Engineer: How does a small helical binder cover a site where greasy helical side chains lie beside acids and a loop rich in hydrogen-bonding groups? That is the problem posed by this HTH araC/xylS-type domain-containing protein from Bacteroidales.

The target is: MKKKISDRDYRYKRDMAVRPVEWIRDYVMLDAKALLKSGKYTVQQVSDMLNFPNQSFFGTYFKKESGVSPKAYMSGK

The starting minibinder, of 74 residues, is: SNSSSSSESEEERERARRILANLILYVAIMKAEGDIENLKDILKKVKRKQKEYPDNKKFKELYDIIEKIIKELQ

Analyst: It has to bury nonpolar surface without stranding polar groups. All structures and binding changes here are computed predictions, not measurements.

Engineer: What verdict would you give the binder substitutions isoleucine 19 to aspartate and lysine 45 to tyrosine?

Analyst: Very unfavourable; predicted binding falls sharply. Originally, Ile19 grazes target Asn51, while Lys45, on the binder's second helix, lies against the target loop at Asn51, Phe52 and Pro53. The variant has no reliable modelled placement, so contacts cannot apportion blame.

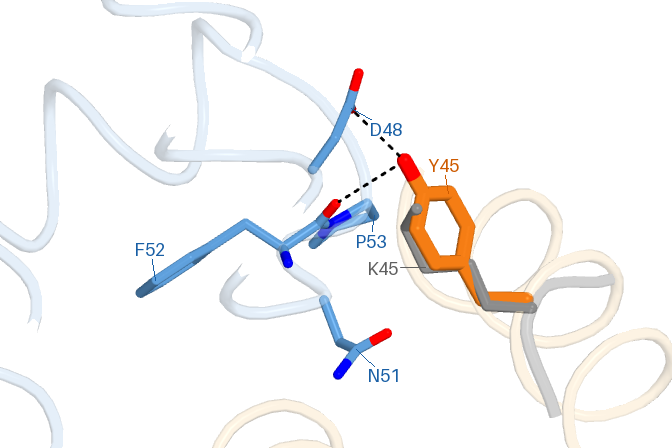
Lysine 45 to tyrosine, old side chain gray and new orange, with target Asp48, Asn51, Phe52 and Pro53 in blue. The close-ups each come from a single predicted structure, whose polar contacts are dashed; the description keeps to bonds found in a majority of the models.

Engineer: Might tyrosine 26 to asparagine with methionine 30 to leucine bind more poorly?

Analyst: Yes, far poorer binding is expected. On the first helix, Tyr26 hydrogen-bonds to the target's Leu50 backbone and touches its Asn51, Phe52 and Phe57; Met30 covers target Pro53 and Phe57. No dependable complex emerges, perhaps because asparagine cannot replace the ring's broad surface.

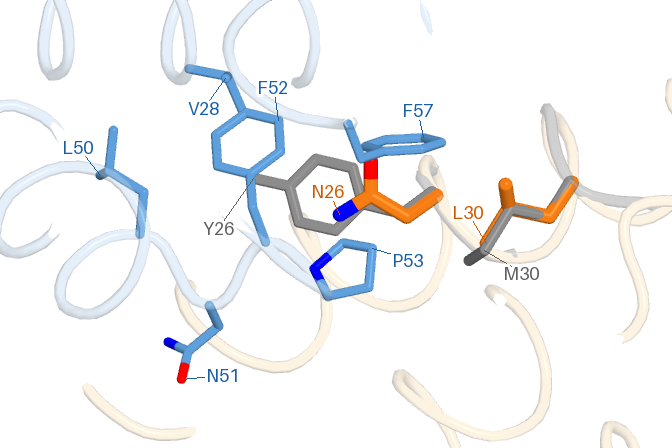
Tyrosine 26 to asparagine and methionine 30 to leucine, overlaid on the earlier pose beside target Phe52, Pro53 and Phe57.

Engineer: True or false: asparagine 22 to arginine with alanine 28 to leucine would cost some binding.

Analyst: False; it gains predicted binding and becomes the best design so far. Asn22 only rests on target Val28, whereas Arg22 forms a salt bridge with target Asp31, touches Leu50 and hydrogen-bonds to Asn51. Binder Ile19 also settles against that asparagine. Leu28 merely brushes target Val21, so arginine's reach and charge seem the likelier cause, though neither substitution is isolated.

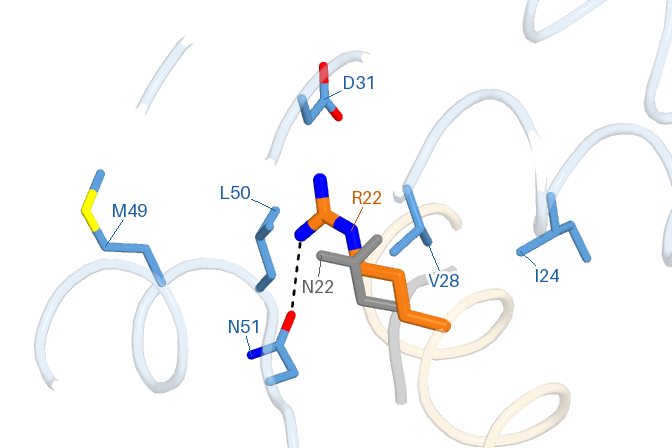
Asparagine 22 to arginine, with target Val28, Asp31, Leu50 and Asn51.

Engineer: Building on that, would you expect isoleucine 19 to aspartate with lysine 45 to glutamine to loosen the hold?

Analyst: No, the predicted hold is about unchanged, and neither is kept. Asp19 still meets target Asn51. Gln45 trades packing on target Phe52 and Pro53 for hydrogen bonds to Asn51 and the loop backbone. Aspartate being tolerated here casts suspicion on the earlier Tyr45, although the background differs.

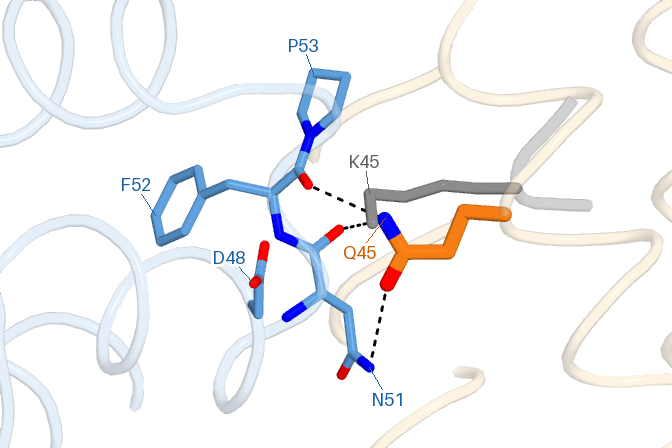
Lysine 45 to glutamine, with target Asn51, Phe52 and Pro53.

Engineer: What is your verdict on tyrosine 26 to leucine with isoleucine 29 to proline?

Analyst: Unfavourable; computed binding drops steeply, leaving no trustworthy pose. The Tyr26 ring goes, as does Ile29, which lies against target Phe57 and Tyr61. Proline may also distort the first helix.

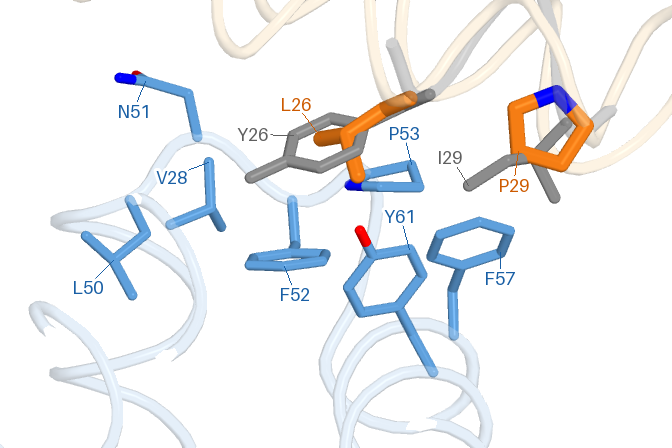
Tyrosine 26 to leucine and isoleucine 29 to proline, with target Phe52, Phe57 and Tyr61.

Engineer: Might leucine 23 to isoleucine with tyrosine 26 to phenylalanine bind more poorly?

Analyst: No; it is predicted to bind better, and both substitutions carry forward. Ile23 rests on target Asn51, which leucine only skims. Phe26 keeps the ring contacts but loses the hydrogen bond to the target's Leu50 backbone. Binder Arg22 now bonds there, giving up its salt bridge. The hydroxyl therefore looks dispensable, though either substitution could supply the gain.

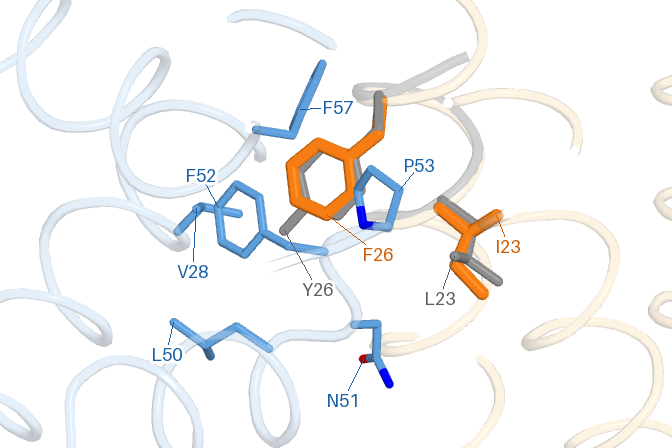
Tyrosine 26 to phenylalanine and leucine 23 to isoleucine, with target Leu50, Asn51, Phe52 and Phe57.

Engineer: True or false: arginine 13 to lysine with lysine 47 to arginine would cost binding.

Analyst: False; predicted binding is retained. Both preserve charge, and neither position steadily touches the target before or after. Neither is adopted.

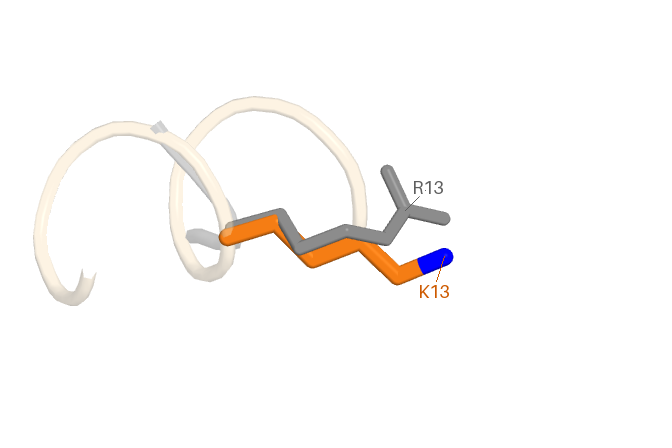
Arginine 13 to lysine, with no target residue near enough to draw.

Engineer: Would you expect leucine 25 to phenylalanine with phenylalanine 26 to methionine to loosen the hold?

Analyst: Yes, the modelled hold loosens. Leu25 touches target Ile24, and Phe25 adds the target's Val21, Arg25 and Tyr61. Met26, however, loses target Phe57. Extra contact nearby apparently cannot replace the ring at 26.

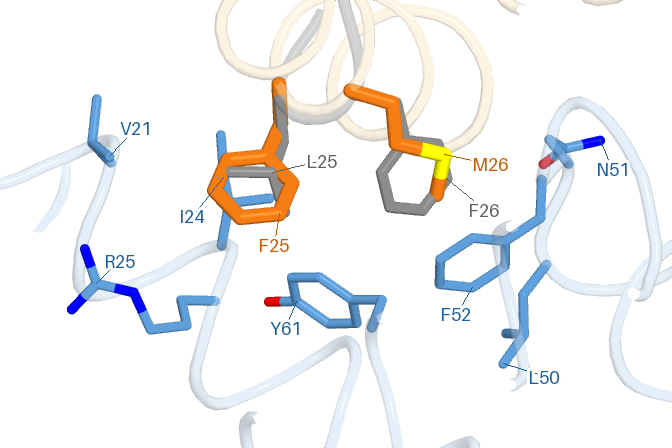
Phenylalanine 26 to methionine and leucine 25 to phenylalanine, with target Ile24, Phe52 and Tyr61.

Engineer: How would you judge arginine 22 to lysine with isoleucine 29 to phenylalanine?

Analyst: Unfavourable; predicted binding goes far down. Lys22 keeps the bond to the target's Leu50 backbone but not to Asn51. Phe29 additionally reaches target Thr60 and Lys64, yet binder Ile19, Ile23 and Phe26 all lose their packing on Asn51. The pair may shift the helix away from the loop.

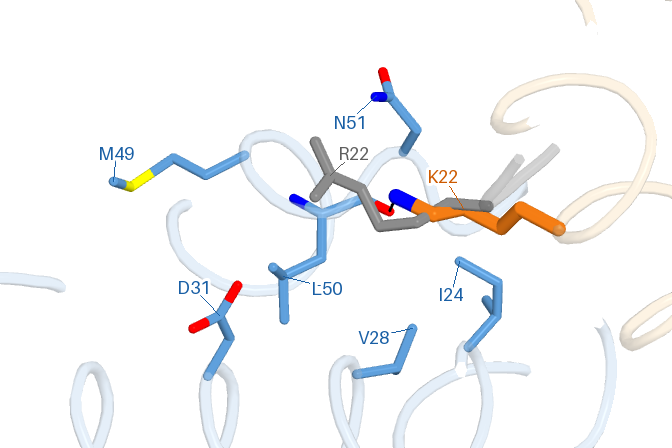
Arginine 22 to lysine, with target Val28, Asp31, Leu50 and Asn51.

Engineer: Might glutamate 8 to methionine with methionine 30 to alanine weaken binding?

Analyst: No; similar binding is expected, and the best design so far stands. Position 8 makes no steady contact either way. Ala30 gives up target Pro53 and Phe57, but binder Phe26 picks up Pro53, which may compensate.

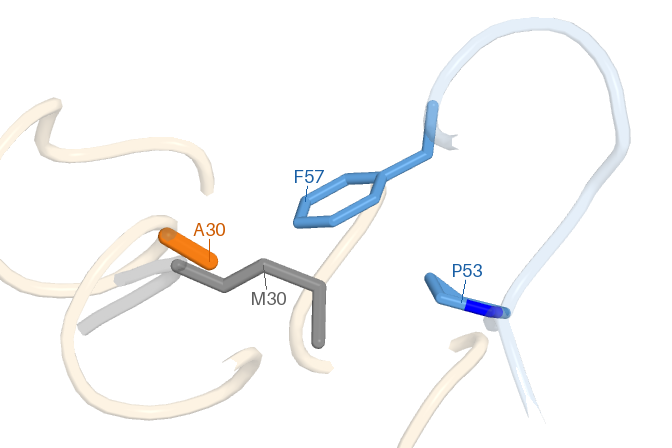
Methionine 30 to alanine, with target Pro53 and Phe57.

Engineer: True or false: phenylalanine 26 to serine with isoleucine 42 to tyrosine would sacrifice binding.

Analyst: True, much predicted binding is lost. Ser26 scarcely reaches target Asn51, Phe52 and Phe57, which the ring covers. Tyr42 retains contact with target Pro53 and adds a hydrogen bond to the Asn51 backbone, probably too little to repay the lost nonpolar burial.

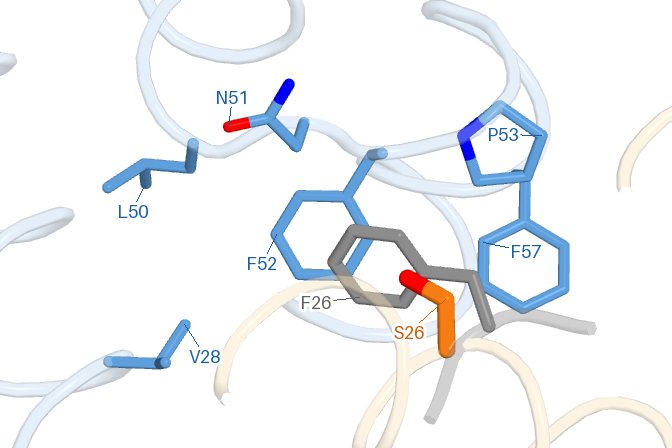
Phenylalanine 26 to serine, with target Asn51, Phe52 and Phe57.

Engineer: Would isoleucine 19 to arginine with alanine 21 to arginine loosen the hold?

Analyst: Yes, it is predicted to loosen greatly, with no credible placement. Ile19 sits against target Asn51 and Ala21 against target Ile24. A long, charged side chain may not fit where alanine does, but the two effects are inseparable.

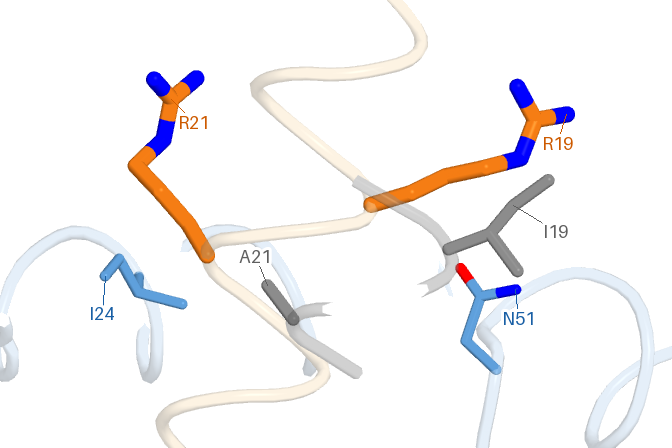
Isoleucine 19 and alanine 21 each to arginine, with target Ile24 and Asn51.

Engineer: What verdict goes to asparagine 38 to valine with aspartate 41 to serine?

Analyst: Strongly unfavourable for predicted binding, and the pose becomes uncertain. Both original second-helix residues touch target Pro53 and hydrogen-bond to target Asn54. Valine's side chain cannot make that bond, and serine may be too short.

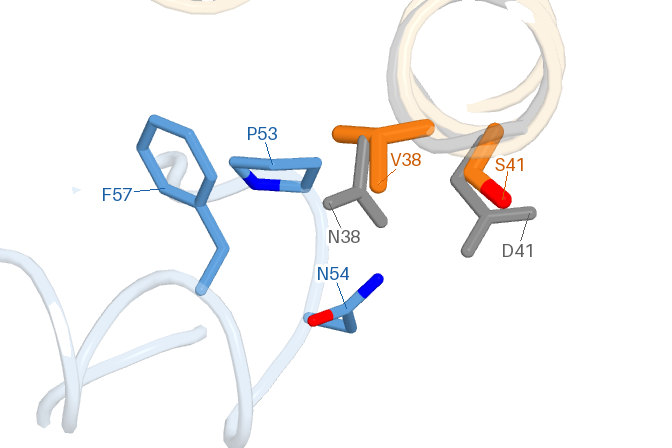
Asparagine 38 to valine and aspartate 41 to serine, overlaid on the earlier pose beside target Pro53, Asn54 and Phe57.

Engineer: Might aspartate 41 to serine with isoleucine 42 to leucine bind more poorly?

Analyst: Yes, much poorer binding is expected. Leu42 still meets target Pro53, but Ser41 only grazes it and loses the bond to target Asn54. That suggests Asp41 matters, although leucine's different shape could contribute.

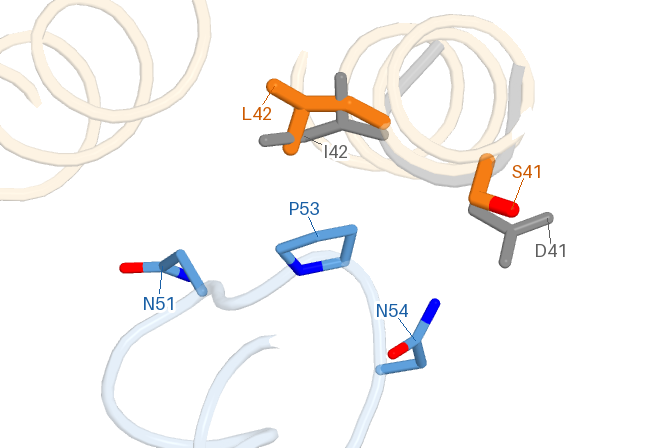
Aspartate 41 to serine and isoleucine 42 to leucine, with target Pro53 and Asn54.

Engineer: True or false: isoleucine 19 to lysine with isoleucine 42 to aspartate would cost binding.

Analyst: True; the computed loss is large, and no convincing complex remains. The isoleucines lean on target Asn51 and Pro53 respectively. Burying a carboxylate against proline's nonpolar ring is plausibly costly, though Lys19 may share the blame.

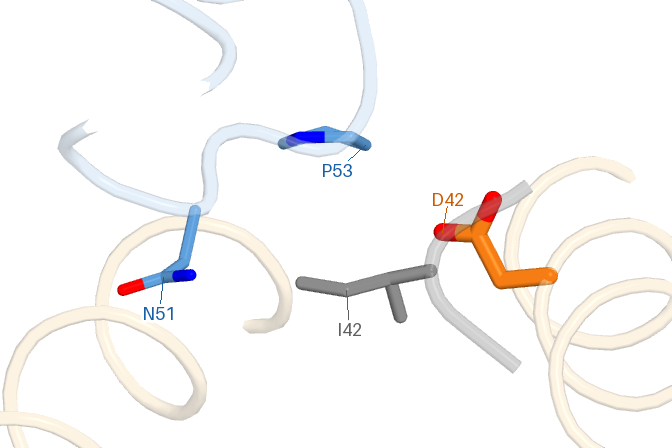
Isoleucine 42 to aspartate, overlaid on the earlier pose beside target Asn51 and Pro53.

Engineer: Would you expect arginine 22 to lysine with phenylalanine 26 to tyrosine to slacken the grip?

Analyst: Yes, the predicted grip slackens greatly. Tyr26 regains its bond to the target's Leu50 backbone, but Lys22 hydrogen-bonds to neither that backbone nor target Asn51. Since earlier designs accommodate tyrosine, losing arginine's branched hydrogen-bonding group seems the likelier cause.

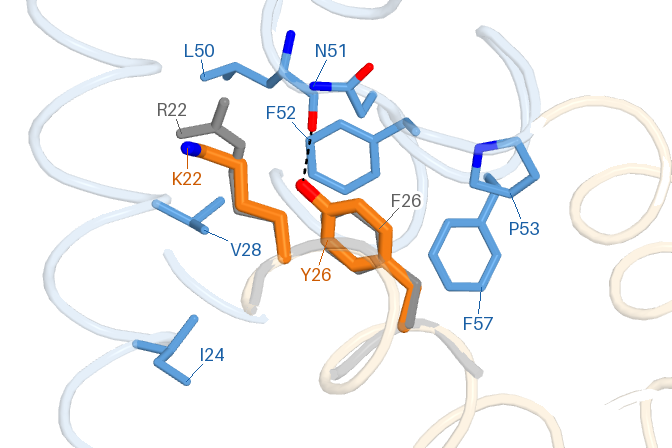
Phenylalanine 26 to tyrosine and arginine 22 to lysine, with target Val28, Leu50, Asn51 and Phe57.

Engineer: What is your verdict on arginine 22 to phenylalanine with leucine 25 to valine?

Analyst: Unfavourable; expected binding plunges, and the binder cannot be placed reliably. Phenylalanine cannot supply arginine's hydrogen bonds to target Leu50 and Asn51, while the shorter valine may fall away from target Ile24.

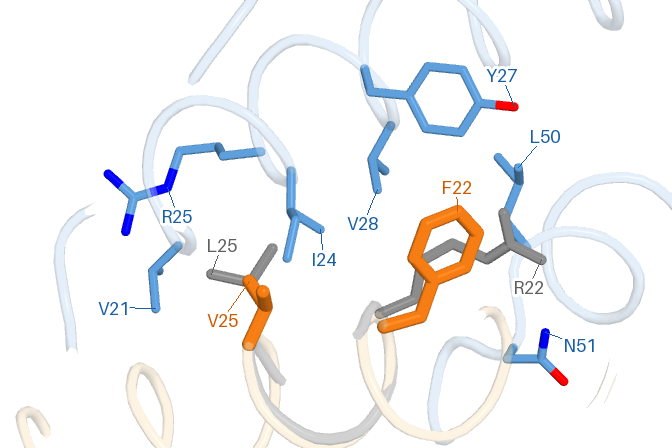
Arginine 22 to phenylalanine and leucine 25 to valine, with target Ile24, Val28, Leu50 and Asn51.

Engineer: Which design comes out best overall?

Analyst: The one combining asparagine 22 to arginine, leucine 23 to isoleucine, tyrosine 26 to phenylalanine and alanine 28 to leucine. It is predicted to bind better than the start, with a confidently modelled interface.

Its sequence is: SNSSSSSESEEERERARRILARIILFVLIMKAEGDIENLKDILKKVKRKQKEYPDNKKFKELYDIIEKIIKELQ

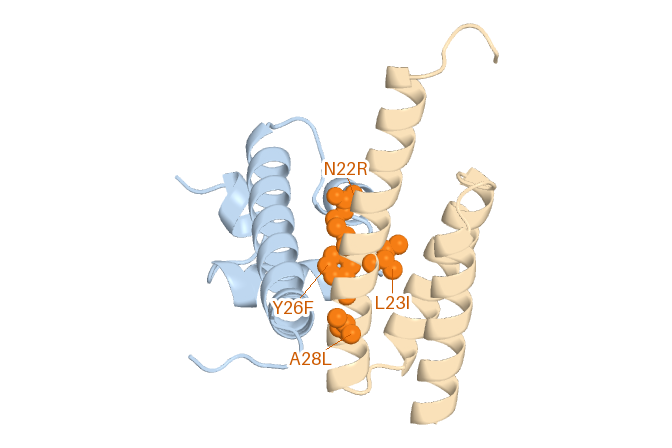
The whole final complex, target pale blue and binder pale orange, with side chains that differ from the start as orange spheres.

Engineer: So what does this target want from a binder?

Analyst: Allowing for the paired substitutions, the predictions favour a first helix with arginine at 22, bonding to target Leu50 and Asn51, and an aromatic ring at 26, preferably phenylalanine alongside Ile23, against target Phe52 and Phe57. Small Ala21 and aliphatic Leu25 and Ile29 complete that face. On the second helix, they favour Asn38 and Asp41 as partners for target Asn54, and Ile42 against target Pro53. Binder positions 19, 30 and 45 tolerate some change. The predictions argue against removing the ring at 26, replacing Arg22 even with lysine, shortening Asp41, putting proline in the first helix, or placing charge at 21 or 42.